# Fitting a nanobody to an FeS cluster biogenesis protein

The starting design is a 122-residue nanobody that sits against a short helix and a neighboring acidic stretch of a bacterial FeS cluster biogenesis domain-containing protein.

Target sequence: MTQATQPAKGIMMTEAALKHVLELRDKHGKDLCLRVGVKGGGCSGMSYTMDFEDPANIRPDDEVFDYDGFKVVSDPKSMLYIYGLVLDYSNALIGGGFKFMNPNATQTCGCGTSFSA

Starting nanobody: EVQLVESGGGLVQPGGSLRLSCAASGFTFSISVMAWYRQAPGKGRELVAGISRRGSPFYADSVKGRFTISRDNAKNTLYLQMNSLRPEDTAVYYCAALARSIYNPNVYPLYWGQGTLVTVSS

The two are predicted to dock like this:
């Protein structure tokens, strides 16, 4: 009998996050994808990363999520930490910006950009 | 039903070797990211090694150079070759699968096996 964690979708975006990401991409004037991942460091041990990237840099091992032709990508190692992540965005004047809602995090720093798992 | 069944654990002396296997069924193994985790007594579960669907491995720093993860997609089996074992490698080792759906690429359930005990002591 195999134990499963809760079913999770890969990397998800709220409507607000997707809208803002597409606005940022359009300012570059290029057809870019969004790379989402993690790196070591930060106040809680791991940090989220987000970078626009040329789709030509997508590797065969990357996990790719399609939002009406816009691609969100992540490497296999990052996916073990961030599967089920929901990316949100807030327009608030204080505390606004992208929000990382990660069901796998056991602690999140006050800024919300670092976590421990 | 998804199944991950680990085997190959046991008692071994420091410096020894073991090979763990994980037989997988109930999902499409060849497109899934596979991993080994371990949990020592009194500690949290930690990633030991992972391997992409195309066979690109990655390792925790504590095991680099000593452990080798591999997969056989024809047999739906994940392996962990553990060499130069140390007492601190003593743990329950878990097979894990991040099982991607080819029909809905946004669905990524994580599955775990029941674990196999590895004890490294004199």
């Amino acid at each position: 009998m195999t134990q499963a964690t809760q079913p999770a979708k890969g990397i998800m975006m709220t409507e607000a996050a997707l809208k803002h990401v597409l606005e940022l991409r359009d300012k570059h004037g290029k057809d870019l994808c969004l790379r989402v991942g993690v790196k070591g460091g930060g106040c809680s041990g791991m940090s989220y990363t987000m970078d626009f990237e040329d789709p030509a840099n997508i590797r065969p091992d990357d996990e790719v999520f399609d939002y009406d032709g816009f691609k969100v990508v992540s490497d296999p190692k990052s996916m073990l930490y961030i599967y089920g992540l929901v990316l949100d965005y807030s327009n608030a004047l204080i505390g606004g910006g992208f929000k990382f809602m990660n069901p796998n995090a056991t602690q999140t720093c006050g800024c919300g950009t670092s976590f421990s798992a | 039903e998804v199944q991950l069944v680990e085997s190959g654990g046991g008692l071994v002396q420091p410096g020894g070797s073991l090979r763990l296997s994980c037989a997988a069924s109930g999902f499409t193994f060849s497109i899934s990211v596979m991993a080994w985790y371990r949990q020592a007594p009194g500690k949290g579960r930690e990633l030991v090694a992972g391997i992409s669907r195309r066979g690109s491995p990655f390792y925790a720093d504590s095991v680099k150079g000593r452990f080798t993860i591999s997969r056989d997609n024809a047999k739906n089996t994940l392996y962990l070759q553990m060499n130069s074992l140390r007492p601190e490698d003593t743990a329950v080792y878990y097979c894990a699968a991040l099982a991607r759906s080819i029909y809905n690429p946004n669905v990524y359930p994580l599955y775990w096996g029941q674990g196999t005990l590895v004890t490294v002591s004199s």

Nanobody residues V33, A35, L47, F58 and L98 gather around L80 on the target's helix. In the second binding loop, CDR2, S52 and S56 hydrogen-bond to target D61, while in CDR3, Y108 lies against target F65 and M79. Numbering is sequential along each chain and follows no antibody scheme.

All structures and binding changes here are computed predictions, not observations. Each trial mutates the working design, the best nanobody so far.

## Trial 1

S56→D replaces a hydrogen-bond partner of target D61, Y108→V removes the ring beside target F65 and M79, and L110→G deletes a side chain touching target Y83. As a result, predicted affinity decreases.

The model cannot place this variant reliably. Charge repulsion and lost hydrophobic contact are both plausible causes.

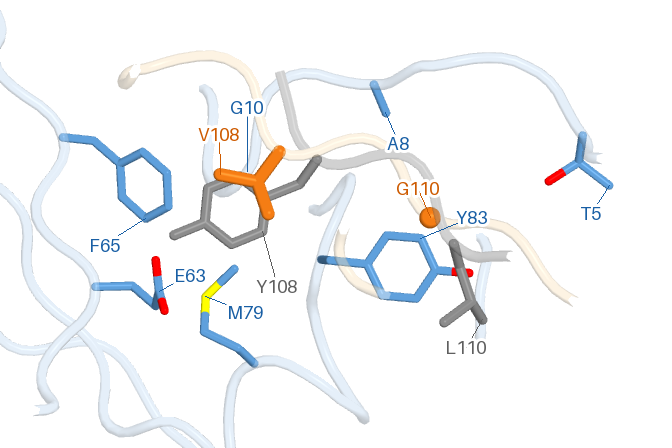
Y108→V and L110→G near target F65, M79 and Y83, with old side chains gray, new ones orange and target residues blue. Only one of the repeated predictions is pictured each time, with dashes for its possible hydrogen bonds; a bond that most other predictions lack is treated as absent in the text.

## Trial 2

Y108→F removes the hydroxyl from a residue that hydrogen-bonds to target E63. The predicted outcome is a complex of about the same stability, so the working design stays.

That bond disappears, but F108 still meets target E63, F65 and M79 and keeps a backbone bond to target A8. The ring seems to matter more than the hydroxyl.

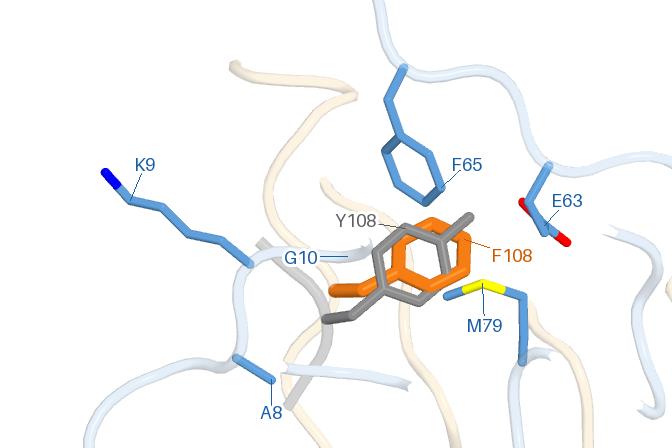
Y108→F beside target A8, E63, F65 and M79.

## Trial 3

L98→M alters a contact with target M79, L80 and Y83, while Y108→E swaps the ring beside target F65 for an acid. Our model estimates that the pair greatly diminishes binding.

No dependable arrangement emerges. A charge probably suits this oily patch poorly, though the methionine may contribute too.

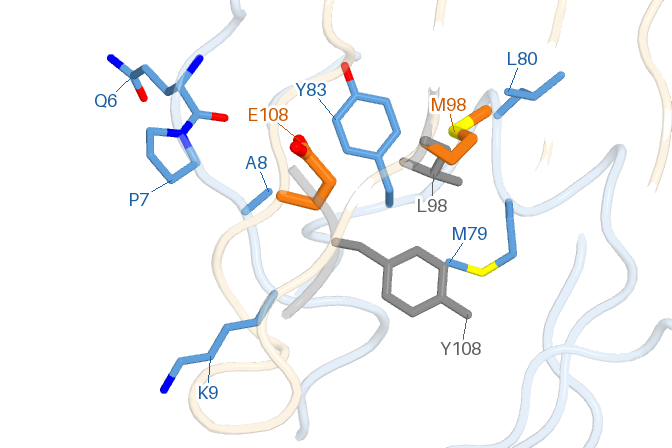
Y108→E and L98→M overlaid on the earlier pose, near target M79, L80 and Y83.

## Trial 4

P109→N replaces a CDR3 proline that only grazes target P7 and A8. It appears to improve predicted binding and enters the working design.

N109 merely brushes target Y83, but the nanobody shifts: its Y108 now reaches target Y83, and its R54 loses a backbone bond to target D61. The asparagine's own contacts do not explain the gain. Removing proline's rigidity may let the loop settle better.

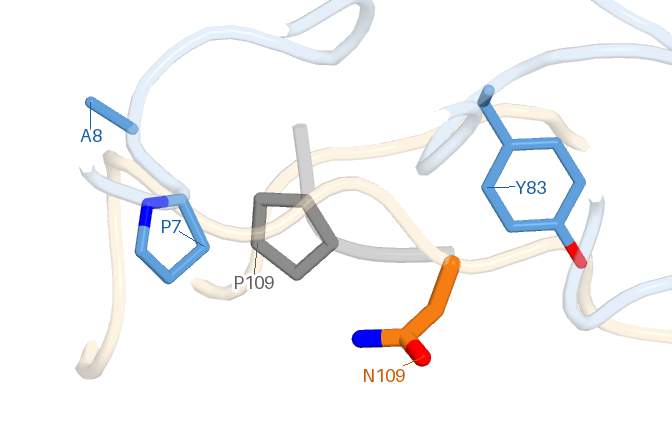
P109→N with target P7, A8 and Y83.

## Trial 5

A35→V enlarges a residue skimming target L80, S56→K replaces a partner of target D61, and F58→Q removes a ring covering target P76, K77 and L80. Per the model, these mutations probably impair recognition severely.

The variant's placement is uncertain. Crowding, or a polar group against the helix's hydrophobic face, could be responsible.

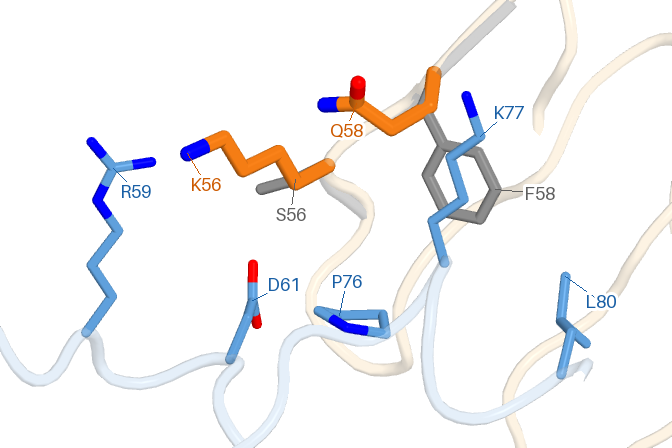
F58→Q and S56→K overlaid on the earlier pose, near target D61, P76, K77 and L80.

## Trial 6

F58→I and L98→S shrink two side chains that both touch target L80. As a result, predicted affinity falls sharply.

No convincing pose remains. Both mutations take away nonpolar surface, which probably leaves the helix poorly covered.

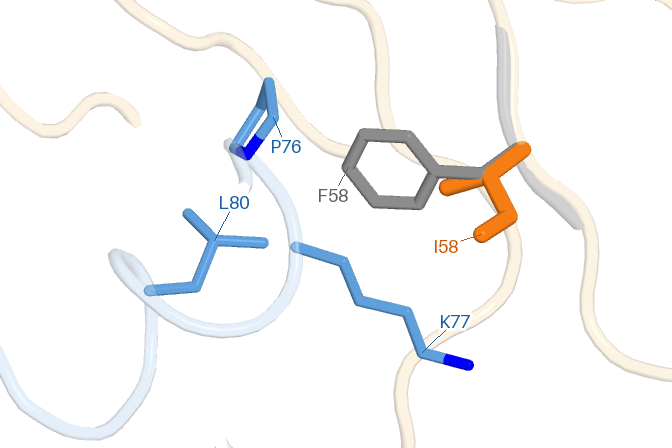
F58→I overlaid on the earlier pose, beside target P76, K77 and L80.

## Trial 7

R53→S replaces an arginine salt-bridged to target E63, Y108→F drops a hydroxyl near that same acid, and L110→F puts a ring at a contact with target Y83. The modelled complex ends up about as stable, and none is kept.

S53 has no lasting contact, but F110 bonds through its backbone to target T5, and nanobody R54 gains a salt bridge to target D61. Gains and losses may cancel.

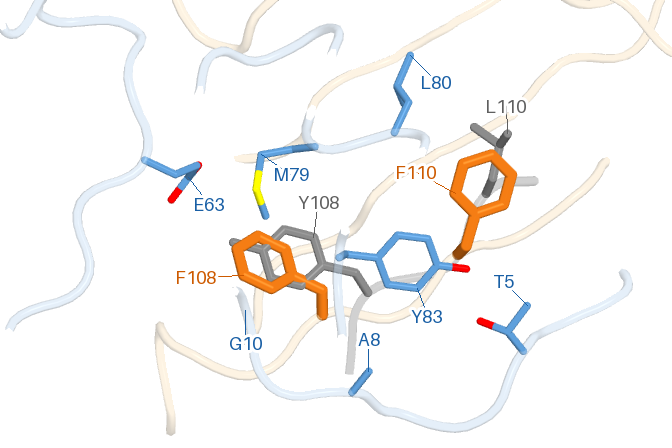
Y108→F and L110→F near target T5, E63, M79 and Y83.

## Trial 8

V33→L and F58→I reshape two contacts with target P76 and L80, while N106→D adds a charge beside target A8. Our model estimates much weaker binding.

There is no trustworthy pose to inspect. F58→I also featured in trial 6, which casts suspicion on losing the ring without isolating its effect.

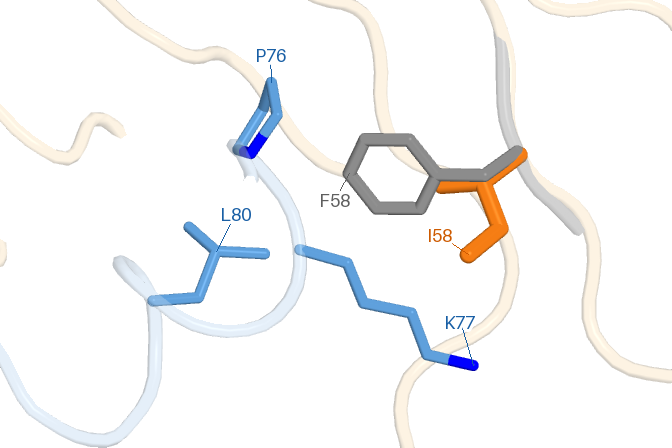
F58→I superimposed on the earlier pose, against target P76, K77 and L80.

## Trial 9

S52→F replaces a small partner of target D61, R53→H replaces the arginine paired with target E63, and L110→F enlarges a contact with target Y83. Together they appear to impair predicted binding badly.

The model finds no clear fit. Trial 7 tolerated F110 and the loss of R53, so crowding at position 52 is a reasonable but unproven explanation.

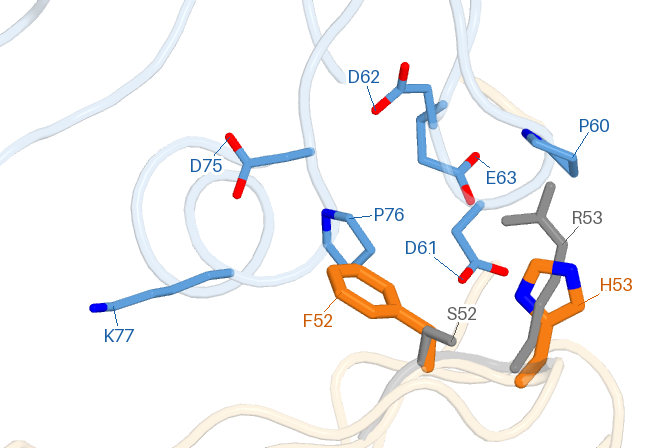
S52→F and R53→H overlaid on the earlier pose, near target D61, E63 and P76.

## Trial 10

S52→K lengthens a residue tucked against target D61 and P76. L98→I and Y108→A alter two contacts with target M79 and Y83. Per the model, recognition probably suffers greatly.

The binding geometry is unresolved. Lysine complements an acid in charge but may not fit here, and alanine cannot cover the surface a ring does.

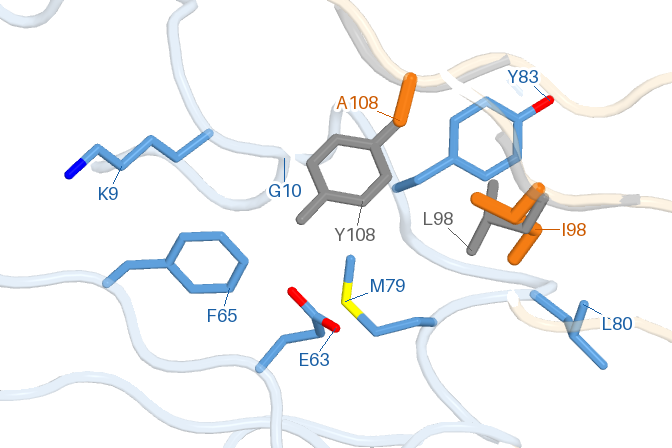
Y108→A and L98→I overlaid on the earlier pose, near target F65, M79, L80 and Y83.

## Trial 11

V33→I adds a carbon against target P76 and L80, R53→S gives up the salt bridge to target E63, and L110→K changes the residue resting on target Y83. As a result, predicted affinity increases, and all three join the working design.

I33 keeps the helix contacts, while S53 makes no persistent ones. K110 still lies along target Y83, hydrogen-bonds to the backbone of target L80, and pairs its own backbone with target T5. Nanobody L4, N109 and Y111 also pick up contacts along the target's N-terminal tail. Lysine's oily stem and polar tip may suit this spot, but the gain belongs to the set.

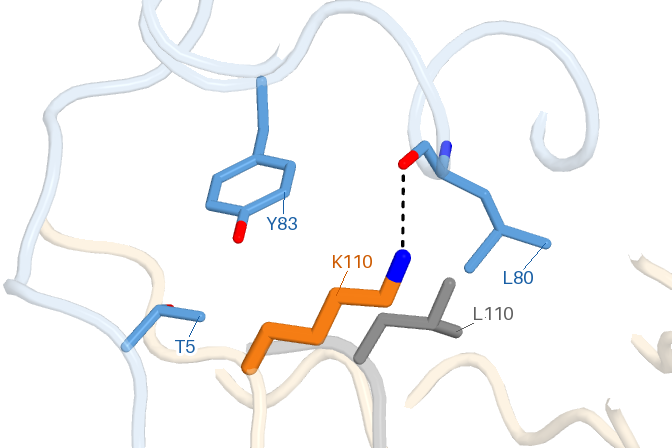
L110→K with target T5, L80 and Y83.

## Trial 12

Y108→D puts a short acid in place of a ring touching target G10, E63, F65, M79 and Y83. The predicted outcome is a strongly destabilized complex.

D108 retains only the backbone bond to target A8, and other nanobody contacts with target T2, P7 and L80 vanish. This single mutation shows how sensitive the position is. Aspartate probably leaves the hydrophobic patch bare and may repel target E63.

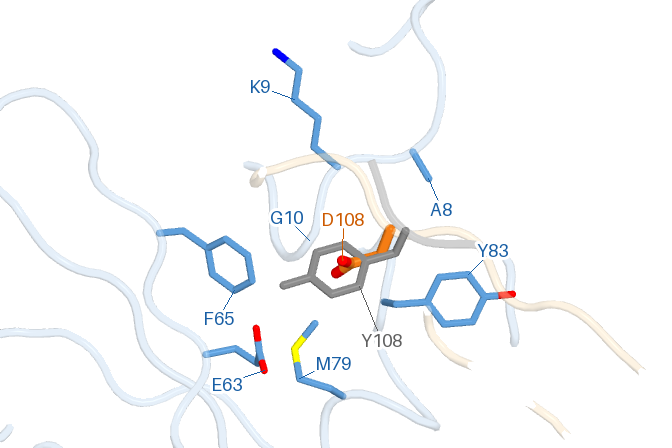
Y108→D among target A8, E63, F65, M79 and Y83.

## Trial 13

Y108→F removes the hydroxyl near target E63, and K110→Y replaces the lysine bonded to target T5 and L80. Our model estimates that the pair diminishes binding.

Y110 touches target L80 and Y83 but lacks the lysine's hydrogen bonds, while F108 loses touch with target Y83. Since Y108→F alone was neutral earlier, the bonds lost at position 110 are the likelier cause.

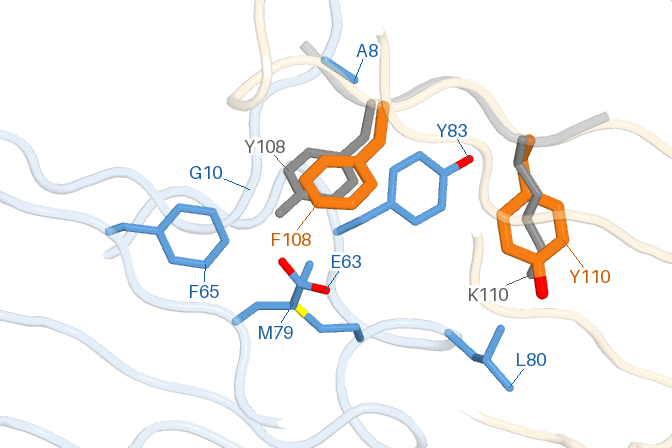
Y108→F and K110→Y near target E63, F65, L80 and Y83.

## Trial 14

N104→D adds a charge to a CDR3 residue with no regular target partner, and Y108→F again removes the hydroxyl near target E63. The pair appears to improve predicted binding, and both are carried forward.

D104 forms a salt bridge with target K9, which nanobody N106 and V107 now also touch. F108 keeps its ring against target F65, M79 and Y83. The new charge pair plausibly steadies the tail, although N104→D is not tested alone.

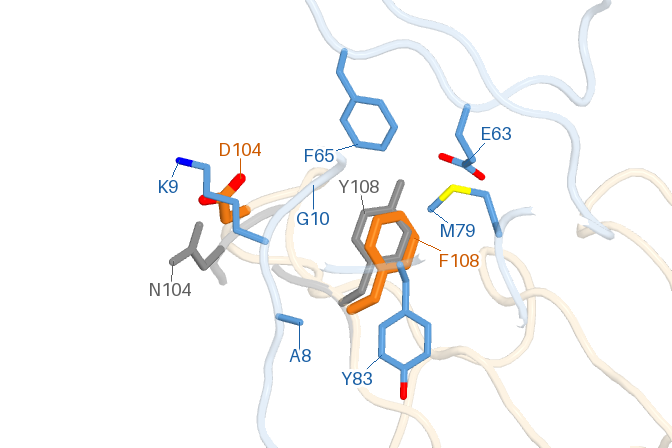
Y108→F and N104→D with target K9, F65, M79 and Y83.

## Trial 15

R54→H and S56→H change residues hydrogen-bonded to target P60 and D61, respectively, and F58→E makes the contact with target P76, K77 and L80 acidic. Per the model, the trio probably causes a large loss of recognition.

The variant cannot be positioned with confidence. A charge against the oily helix and extra bulk beside target D61 could both hurt.

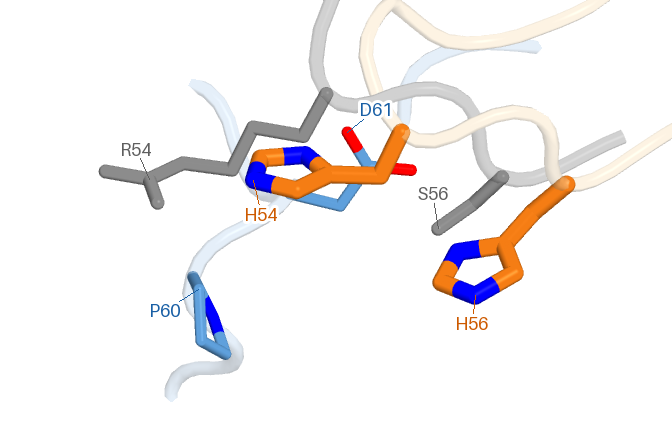
R54→H and S56→H beside target P60 and D61.

## Trial 16

S56→A removes a hydroxyl at target D61, F108→L replaces the ring against target F65, M79 and Y83, and Y111→F trims a residue touching target T2 and A4. As a result, computed affinity drops steeply.

A56 loses the hydrogen bond, L108 no longer reaches target E63, M79 or Y83, and F111 keeps only target A4. Any of these losses may matter, but leucine seems an incomplete substitute for a broad ring.

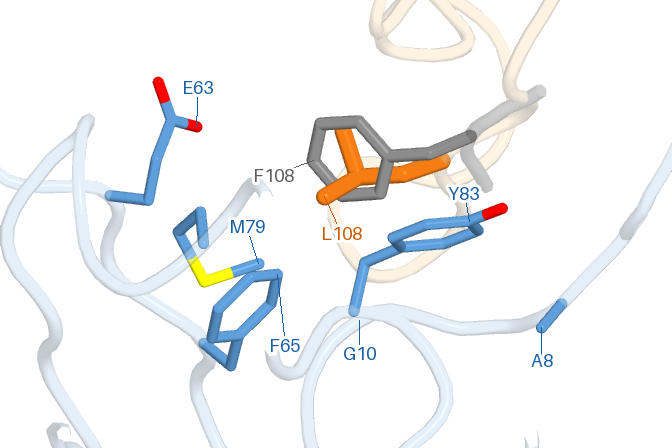
F108→L among target E63, F65, M79 and Y83.

## Trial 17

R54→H changes a contact with target P60 and D61, and Y111→T removes the ring beside target T2 and A4. The predicted outcome is a less stable complex.

H54 still touches both target residues and hydrogen-bonds to target D61, whereas T111 has no consistent contact. A looser hold on the tail may be the cost, though losing arginine's charge could also count.

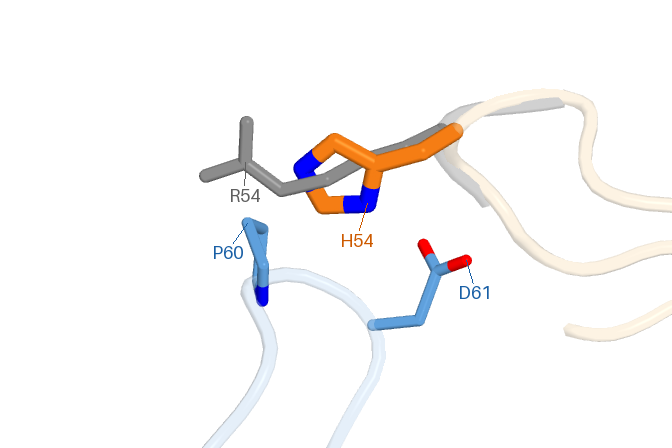
R54→H beside target P60 and D61.

## The best design

The working design from trial 14 is the best overall, with far better predicted binding than the start. It carries V33→I, R53→S, N104→D, Y108→F, P109→N and L110→K.

Final nanobody: EVQLVESGGGLVQPGGSLRLSCAASGFTFSISIMAWYRQAPGKGRELVAGISSRGSPFYADSVKGRFTISRDNAKNTLYLQMNSLRPEDTAVYYCAALARSIYDPNVFNKYWGQGTLVTVSS

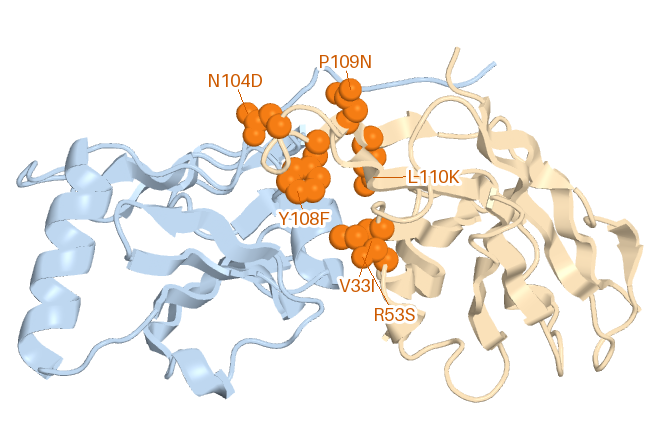
The whole final complex, with the target pale blue, the nanobody pale orange and side chains that differ from the start as orange spheres.

## What this target wants

The predictions favor an aromatic ring at nanobody position 108, either tyrosine or phenylalanine, spanning target F65, M79 and Y83. They also favor hydrophobic cover around target L80, supplied by nanobody I33, L47, F58 and L98, and small hydrogen-bonding side chains at 52 and 56 facing target D61.

At the edges, the favored designs replace the proline at 109 with asparagine and engage more of the target's tail. An acid at 104 pairs with target K9, and a lysine at 110 links target T5 to the helix. The arginine at 53 seems dispensable.

The clearest thing to avoid is an acid at 108. Evidence from combined mutations also argues against other nonaromatic residues there, bulky ones at 52 or 56, and giving up the phenylalanine at 58 or the leucine at 98.